# Designing a minibinder against endoribonuclease YbeY

An aspartate on a β-strand, bringing a negative charge to an otherwise largely hydrophobic patch, was the most distinctive residue of this binding site. The target was endoribonuclease YbeY from Bacillota, and the binder was a three-helix protein of 69 residues. All structures and binding outcomes here were computed predictions, and none was measured in an experiment.

Target sequence: MMVSLEWNNEQEQMQIGDSLIAKLEQLLALAAAAENVEAGEVSLTFVDDASIHELNKQYRGIDKPTDVLSFAMSEMGDDEIDINYDDLEEVELEQDDAEDEAGDDRSDGGEPLGDIIISVERAVQQSEEYGHSVEREIGFLFVHGFLHLIGYDHGSEAEEKEMFAKQENILLKAGLTR

Starting binder: MPNAFVQFFILFRPIRLLIKANDKGAYKKILKAFKKFKKILEENYDESGEKFYKRLKKLIKRYKKKLNQ

Co-folded model of the target and the binder:
């Protein structure tokens, strides 16, 4: 299985420890196997409510925080941001990073699938509300985001139940129960 | 504290989408946006921004090689 996780931390409300990352990597492998995804790279960023609020407003037109946002690479650029480049000088890429190419073997193993953004602040609140661990809540949001990256949608009640059942089964296999 | 990640993501995603779409006419825009990304990173260092910068640089290098073939 050649699906890999790249992760970033942009919040300070909770420490992102090695055990959580190992669990998310386990969840990714399980979800990819269940959905016959053979290769790809998933980027996950942990943020606070303020950051995800601004992204939700910018990219979805919704002026509220949310718990998770997914940005699939398969989407065309209809949500591009108009960037003013007029004042910038001409540039060329330098060759100073040639030595780093040997360190990229893992990132070259699969195409980027997209970006998942999770509000840790929101996940903590939801774990308290639902009565389960923060680890389980983050895991649930991560699997949810992954399924959206690979094309799942829940436009009907039946599709919502099917998607939820898939998420719960993947969490169960990883030992993340209620 | 200002969260630089949002600024980096706003710049990062359009650049990646243009590269993925293989939009050869946008190459100059890609390089200019990349320079802006670097300037923001130098003024507002952020570990995720640094990771995004490095990944984007590699993608642009591969794209440039493809354009030259």
């Amino acid at each position: 299985m050649m699906v890999s996780l790249e992760w970033n931390n942009e919040q300070e409300q909770m420490q992102i420890g090695d055990s959580l990352i190992a669990k998310l990597e386990q969840l990714l492998a399980l979800a990819a196997a269940a959905e016959n995804v053979e290769a790809g790279e998933v980027s996950l960023t942990f943020v606070d409510d303020a950051s995800i609020h601004e992204l939700n407003k910018q990219y979805r037109g919704i002026d509220k925080p949310t718990d998770v946002l997914s940005f699939a690479m398969s989407e065309m650029g209809d949500d591009e941001i108009d960037i003013n480049y007029d004042d910038l000088e001409e540039v060329e890429l330098e060759q100073d990073d040639a030595e780093d190419e040997a360190g990229d073997d893992r990132s070259d193993g699969g195409e980027p699938l997209g970006d998942i953004i999770i509000s840790v602040e929101r996940a903590v609140q939801q774990s308290e509300e639902y009565g389960h661990s923060v680890e389980r809540e983050i895991g649930f949001l991560f699997v949810h985001g992954f399924l959206h990256l690979i094309g799942y949608d829940h436009g009907s009640e039946a599709e919502e139940k099917e998607m939820f059942a898939k998420q719960e089964n993947i969490l169960l296999k990883a030992g993340l129960t209620r | 504290m200002p969260n630089a990640f949002v600024q980096f993501f706003i710049l990062f995603r359009p650049i990646r989408l243009l590269i993925k779409a293989n939009d050869k006419g946008a190459y100059k825009k890609i390089l200019k946006a990349f320079k802006k990304f670097k300037k923001i990173l130098e003024e507002n260092y952020d570990e995720s921004g640094e990771k995004f910068y490095k990944r984007l640089k590699k993608l642009i290098k591969r794209y440039k090689k493809k354009l030259n073939q």

That aspartate, target Asp115, formed a salt bridge with Arg16 on binder helix 1. From the same helix, Phe5, Val6 and Phe9 covered a target surface that included Val47, Leu55, Tyr59 and Phe71. Binder helices 2 and 3 met a long, acidic target loop. Every mutation below was made in the binder, starting from the best design so far.

## Step 1: Lys28Glu, Phe37Glu and Arg55Lys

Together, Lys28Glu, Phe37Glu and Arg55Lys ranked far lower than the start and were discarded. On helix 2, Lys28 had paired with target Glu90, while Phe37 had no consistent partner on the target. Arg55, on helix 3, had bridged target Glu6 and Glu41. The mutant could not be placed reliably, and no single mutation could be blamed.

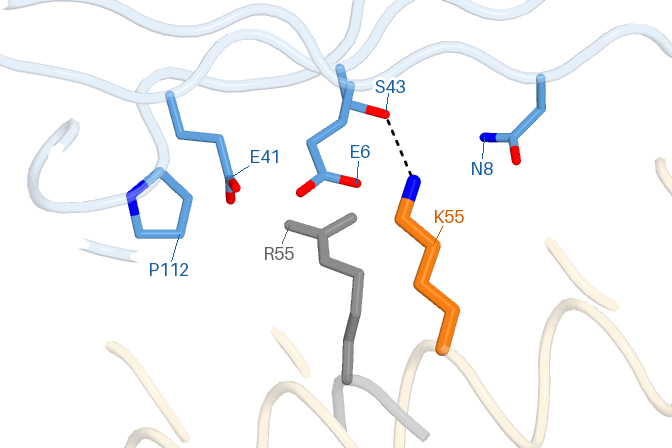
Arg55Lys is shown with the old side chain in gray, the new one in orange, and target residues including Glu6 and Glu41 in blue. Dashes in these pictures mark polar contacts in a single prediction; the text counts only contacts that most of the models share.

## Step 2: Arg55Lys

Alone, Arg55Lys left predicted affinity about the same and was not adopted. Lysine kept the salt bridge to target Glu6 but lost the one to Glu41, which therefore seemed dispensable. Suspicion for the previous result shifted toward the helix 2 mutations.

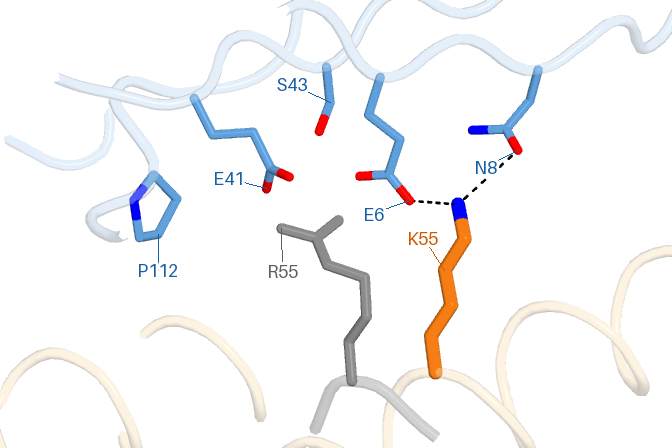
Arg55Lys is shown near target Glu6, Asn8 and Glu41.

## Step 3: Lys57Arg

Lys57Arg was predicted to improve binding and was carried forward. On helix 3, lysine had formed a salt bridge with target Asp96, whereas arginine both paired with and lay against neighboring Asp97. Its longer reach and broad guanidinium group may have suited this acidic loop better.

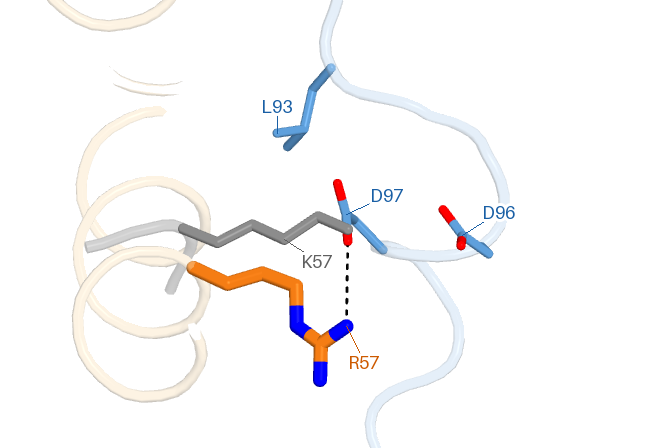
Lys57Arg is shown beside target Leu93, Asp96 and Asp97.

## Step 4: Pro2Leu

Predicted affinity was far lower with Pro2Leu than for the best design so far. Pro2, in the binder's opening loop, had made no lasting target contact, and the mutant gave no trustworthy complex, so contacts did not explain the loss. Proline's rigid ring may have helped organize the start of helix 1.

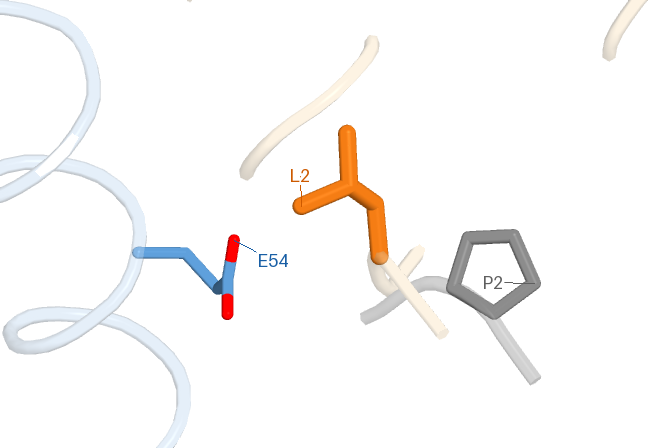
Pro2Leu is shown with target Glu54.

## Step 5: Phe5Val

Phe5Val was predicted to impair binding severely. On helix 1, the phenylalanine had rested against target Glu10, Thr45, Val47, Leu55 and Ile117. With valine, the binder's position became uncertain. Valine was probably too short to cover this broad surface, and its branched side chain is also less suited to helices.

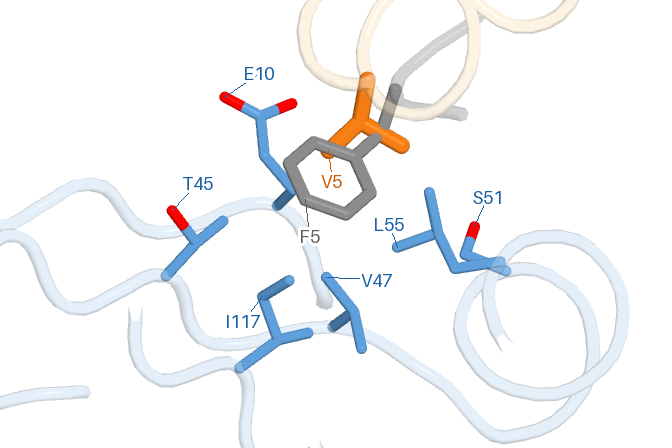
Phe5Val is shown among target Glu10, Thr45, Val47, Leu55 and Ile117.

## Step 6: Arg62Thr

Arg62Thr ranked lower and was set aside. Arg62, on helix 3, had formed a salt bridge with target Asp108, while the short, neutral threonine found no regular partner. Binder Ile60 gained contact with target Leu93, apparently too little to replace the charge pair.

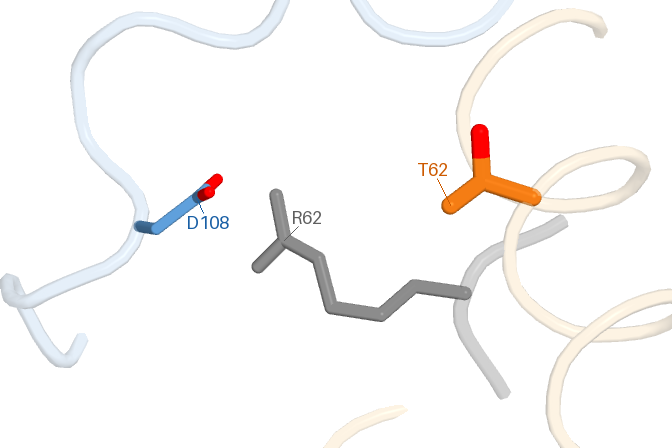
Arg62Thr is shown with target Asp108.

## Step 7: Gly49Leu

With Gly49Leu, predicted affinity was much lower. This helix 3 glycine had no persistent target contact, and the mutant had no dependable placement to interpret. One possibility was that a bulky side chain crowded the binder's own fold or the nearby target.

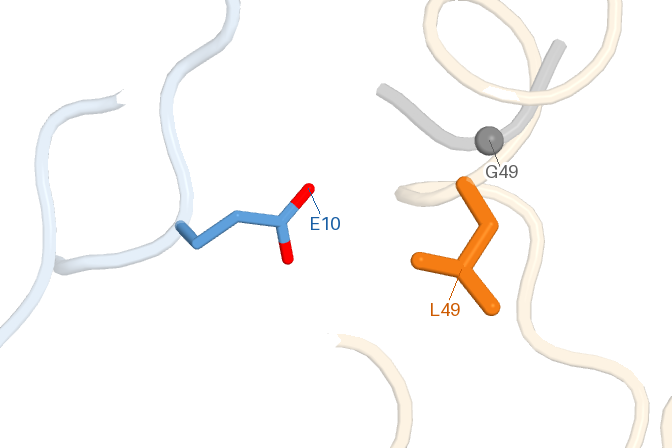
Gly49Leu is shown near target Glu10.

## Step 8: Arg62His

Arg62His was predicted to diminish binding greatly. Like threonine, histidine lost the bridge to target Asp108, consistent with a need for a long, positive side chain. Binder Arg57 also lost its bridge to target Asp97, and binder Phe5 left target Ile117. Binder Leu17, Lys35 and Lys58 picked up target Met76, Glu89 and Asp104, respectively, but these additions did not rescue the design.

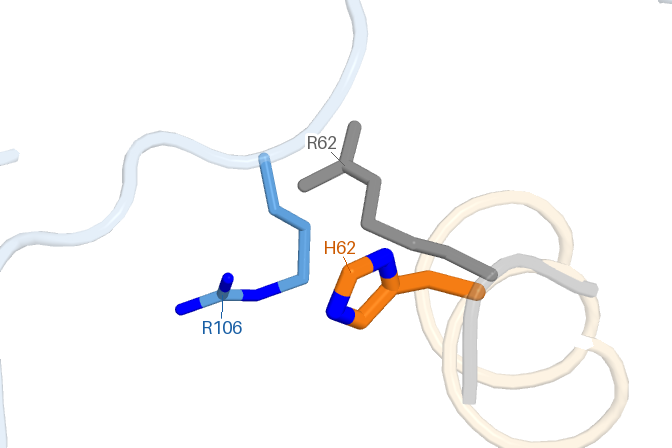
Arg62His is shown near target Arg106, with the old binder superimposed on the new pose.

## Step 9: Val6Glu

Val6Glu ranked far lower than the best design so far. The helix 1 valine had nestled against Ser51, Glu54 and Leu55 on a target helix, and the mutant yielded no convincing complex. Glutamate would have put a charge against the leucine and near another glutamate, a plausible double penalty.

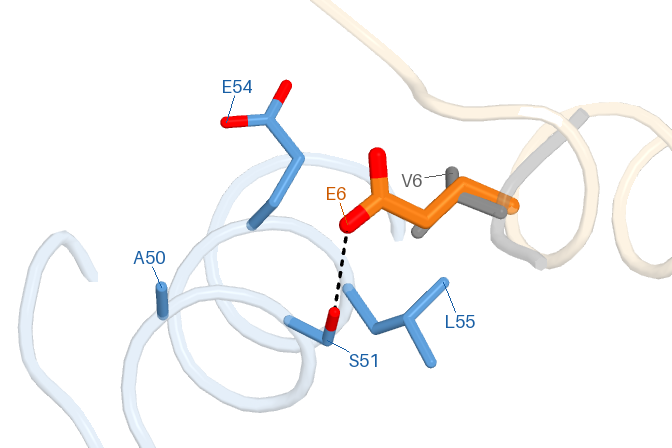
Val6Glu is shown beside target Ser51, Glu54 and Leu55.

## Step 10: Arg57Asn

Arg57Asn was predicted to impair binding sharply. Arginine had paired with target Asp97, whereas the asparagine variant could not be positioned with confidence. Since lysine had been workable here and arginine better, positive charge and reach both seemed useful.

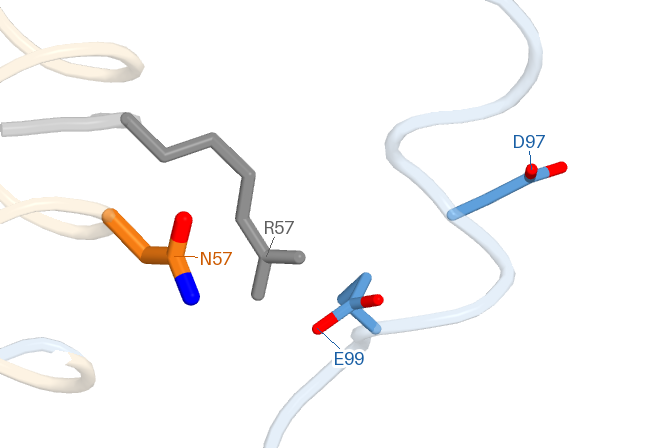
Arg57Asn is shown with target Asp97 and Glu99.

## Step 11: Ser48Leu

Ser48Leu gave a far lower predicted affinity. On helix 3, serine had touched target Asn8 and hydrogen-bonded to Glu10, and leucine kept neither contact. The salt bridges from binder Arg55 to target Glu41 and from binder Arg57 to target Asp97 also disappeared, while contacts with target Met76 and Asn84 appeared. A bulky hydrophobic group at this polar spot may have shifted the binder.

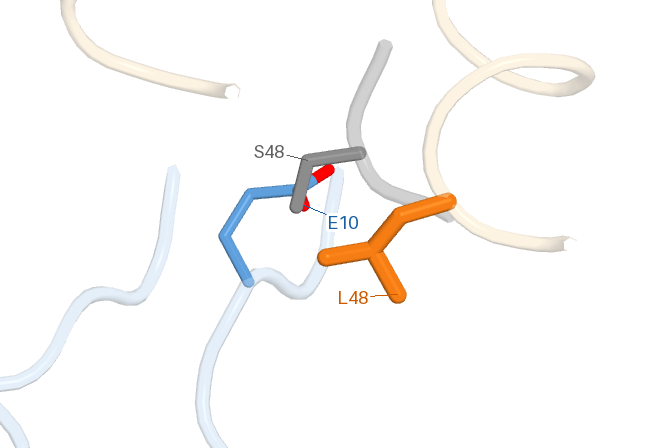
Ser48Leu is shown near target Glu10, with the old binder overlaid on the new pose.

## Step 12: Lys61His

Lys61His ranked lower, so lysine stayed. This helix 3 residue had formed a salt bridge with target Asp100. Histidine instead touched target Ala98 and Glu101 and hydrogen-bonded to the Ala98 backbone, while binder Phe5 and Ser48 lost contact with target Ile117 and Asn8, respectively. A mostly neutral ring was probably a poor substitute for a full charge beside this loop.

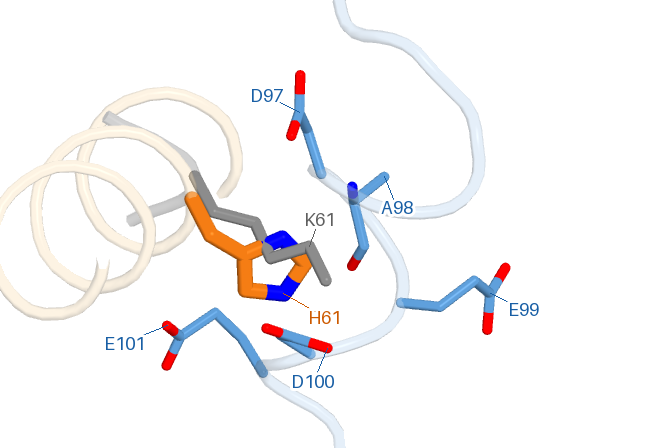
Lys61His is shown alongside target Ala98, Asp100 and Glu101.

## Step 13: Phe12Arg

Phe12Arg was predicted to boost binding and joined Lys57Arg in the best design so far. On helix 1, phenylalanine had only grazed target Ser43 and Asp115. Arginine formed a salt bridge with Asp115, and binder Arg55 regained its bridge to target Glu6. The likely lesson was that this polar spot offered a ring little but rewarded a complementary charge.

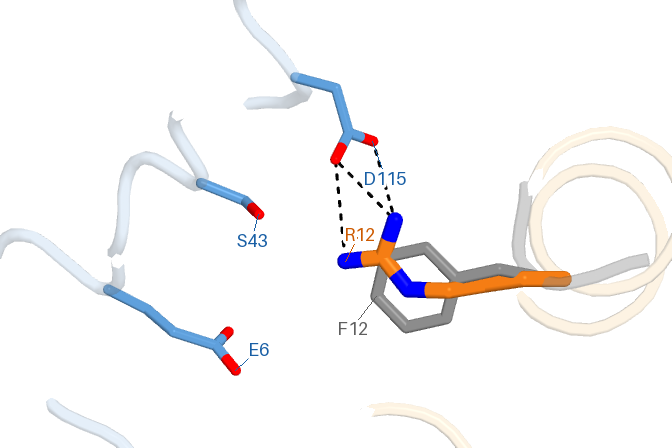
Phe12Arg is shown with target Glu6, Ser43 and Asp115.

## Step 14: Pro14Ala, Asp23Glu and Lys28Glu

The combination of Pro14Ala, Asp23Glu and Lys28Glu ranked higher, and all three were kept. On helix 1, Pro14 had rested on target Ile83, whereas alanine only brushed Ile81. Binder positions 23, in a loop, and 28, on helix 2, had no stable target contact just before or after the change.

Elsewhere, binder Arg12 gained a hydrogen bond to target Ser43, binder Arg13 met target Tyr59, and binder Lys51 paired with target Glu10. Binder Asp46 no longer sat near that like-charged glutamate, although binder Phe5 and Ser48 lost target Ile117 and Asn8. Removing a proline may have regularized helix 1, but no mutation was tested alone. The tolerance of Lys28Glu here left Phe37Glu as the likeliest cause of the loss in step 1.

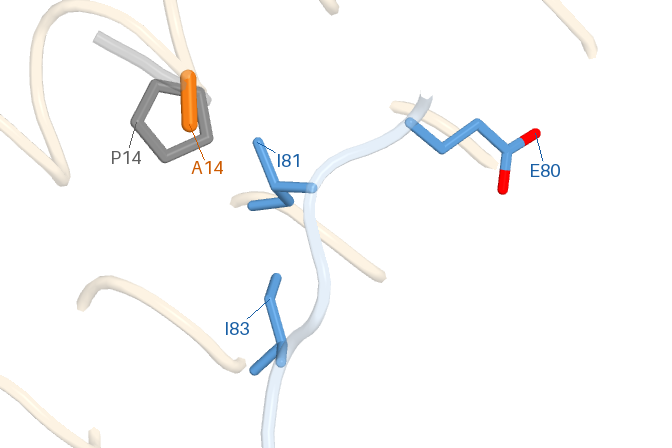
Pro14Ala is shown near target Glu80, Ile81 and Ile83.

## Step 15: Arg13Phe, Lys35Arg and Arg57Ser

Arg13Phe, Lys35Arg and Arg57Ser together gave a far lower predicted affinity. On helix 1, Arg13 had lain against target Tyr59 and Phe71 while hydrogen-bonding to the backbone of Phe71 and Ala72. Phenylalanine kept the packing but could not donate those bonds, and binder Phe9 and Ile10 lost target Tyr59.

On helix 2, Arg35 retained target Val91 and added Leu88 and a hydrogen bond to the Glu89 backbone. Binder Ser57 gave up arginine's contact, by then with target Asp96, and only skimmed Leu93 and Glu94. Either lost arginine could have mattered, but the three effects could not be separated.

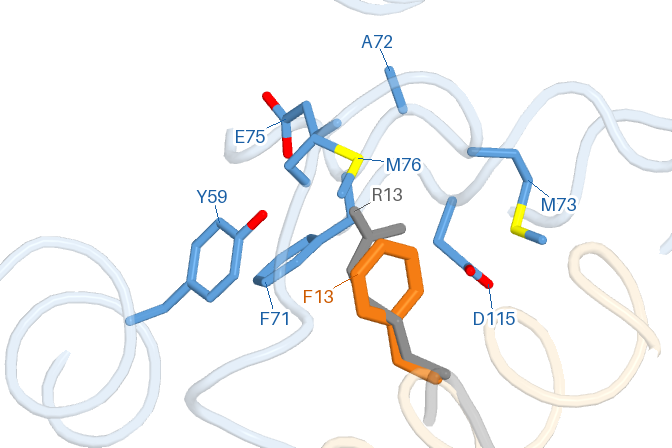
Arg13Phe is shown among target Tyr59, Phe71, Ala72 and Met73.

## Step 16: Lys58Arg

Predicted affinity was essentially unchanged by Lys58Arg, which was not kept. The helix 3 lysine had no regular target partner, and arginine made only glancing contact with target Asp100, Glu101 and Asp104. Mere proximity to acidic residues seemed insufficient to favor arginine.

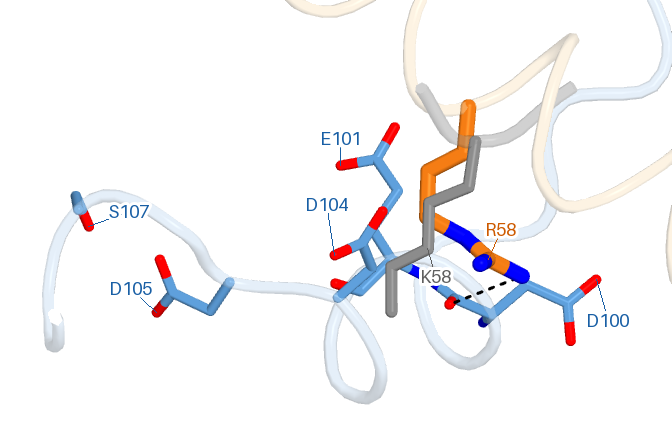
Lys58Arg is shown near target Asp100, Glu101 and Asp104.

## Step 17: Asn3Ser

Asn3Ser ranked about level with the best design so far, and asparagine stayed. In the opening loop, a hydrogen bond to target Ser51 gave way to one from the binder backbone to target Glu54. Binder Phe5 and Arg57 also gained contact with target Ser51 and Leu93, respectively. The exchange appeared to be an even one.

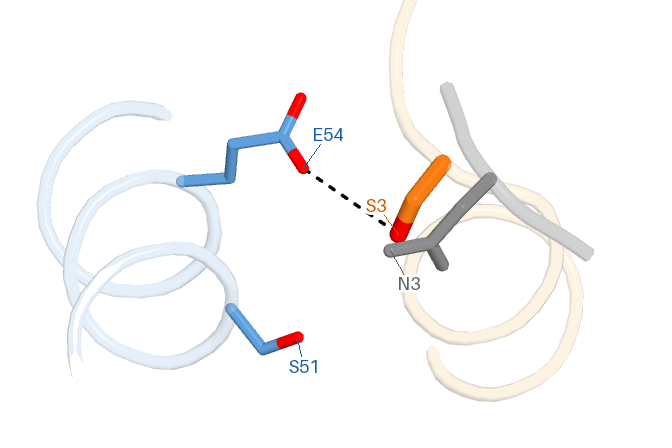
Asn3Ser is shown with target Ser51 and Glu54.

## Step 18: Ser48Asp

Ser48Asp made no appreciable difference to predicted affinity and was not adopted. By this stage the helix 3 serine had no lasting target contact, and aspartate made none either. Set against leucine, this suggested tolerance for small polar residues, although the two were tested in different backgrounds.

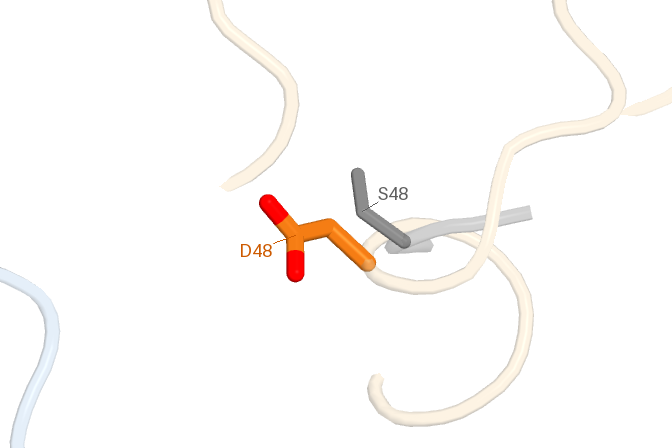
Ser48Asp is shown with no target residue close enough to draw.

## The final design

The best design overall emerged from step 14 and ranked far higher than the start, with a confidently predicted interface. It carried Phe12Arg, Pro14Ala, Asp23Glu, Lys28Glu and Lys57Arg.

Final binder: MPNAFVQFFILRRAIRLLIKANEKGAYEKILKAFKKFKKILEENYDESGEKFYKRLRKLIKRYKKKLNQ

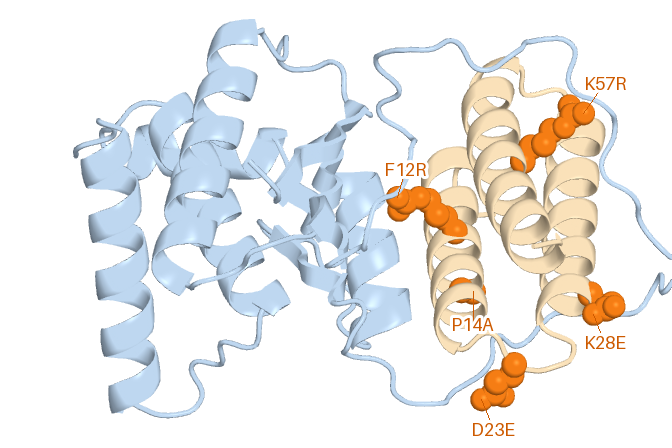
The whole final complex is shown with the target in pale blue, the binder in pale orange, and side chains that differ from the start as orange spheres.

## What the target wanted from a binder

The predictions favored a helix 1 with two kinds of chemistry. Hydrophobic Phe5, Val6, Phe9 and Ile10 covered the target around Val47, Leu55, Tyr59 and Phe71. Beside them, arginines at binder positions 12 and 16 paired with target Asp115, with Arg12 also reaching target Glu6 and Ser43, while binder Arg13 hydrogen-bonded to the target backbone.

Along the long target loop, binder Leu31 and Ile60 rested on target Leu93, though neither was tested by mutation. The predictions favored long, positive side chains at binder positions 57, 61 and 62, with arginine preferred at 57. They argued against removing those charges, shrinking Phe5, making position 6 acidic, or placing leucine at positions 2, 48 or 49. Less certainly, they also favored keeping binder Arg13 and Phe37.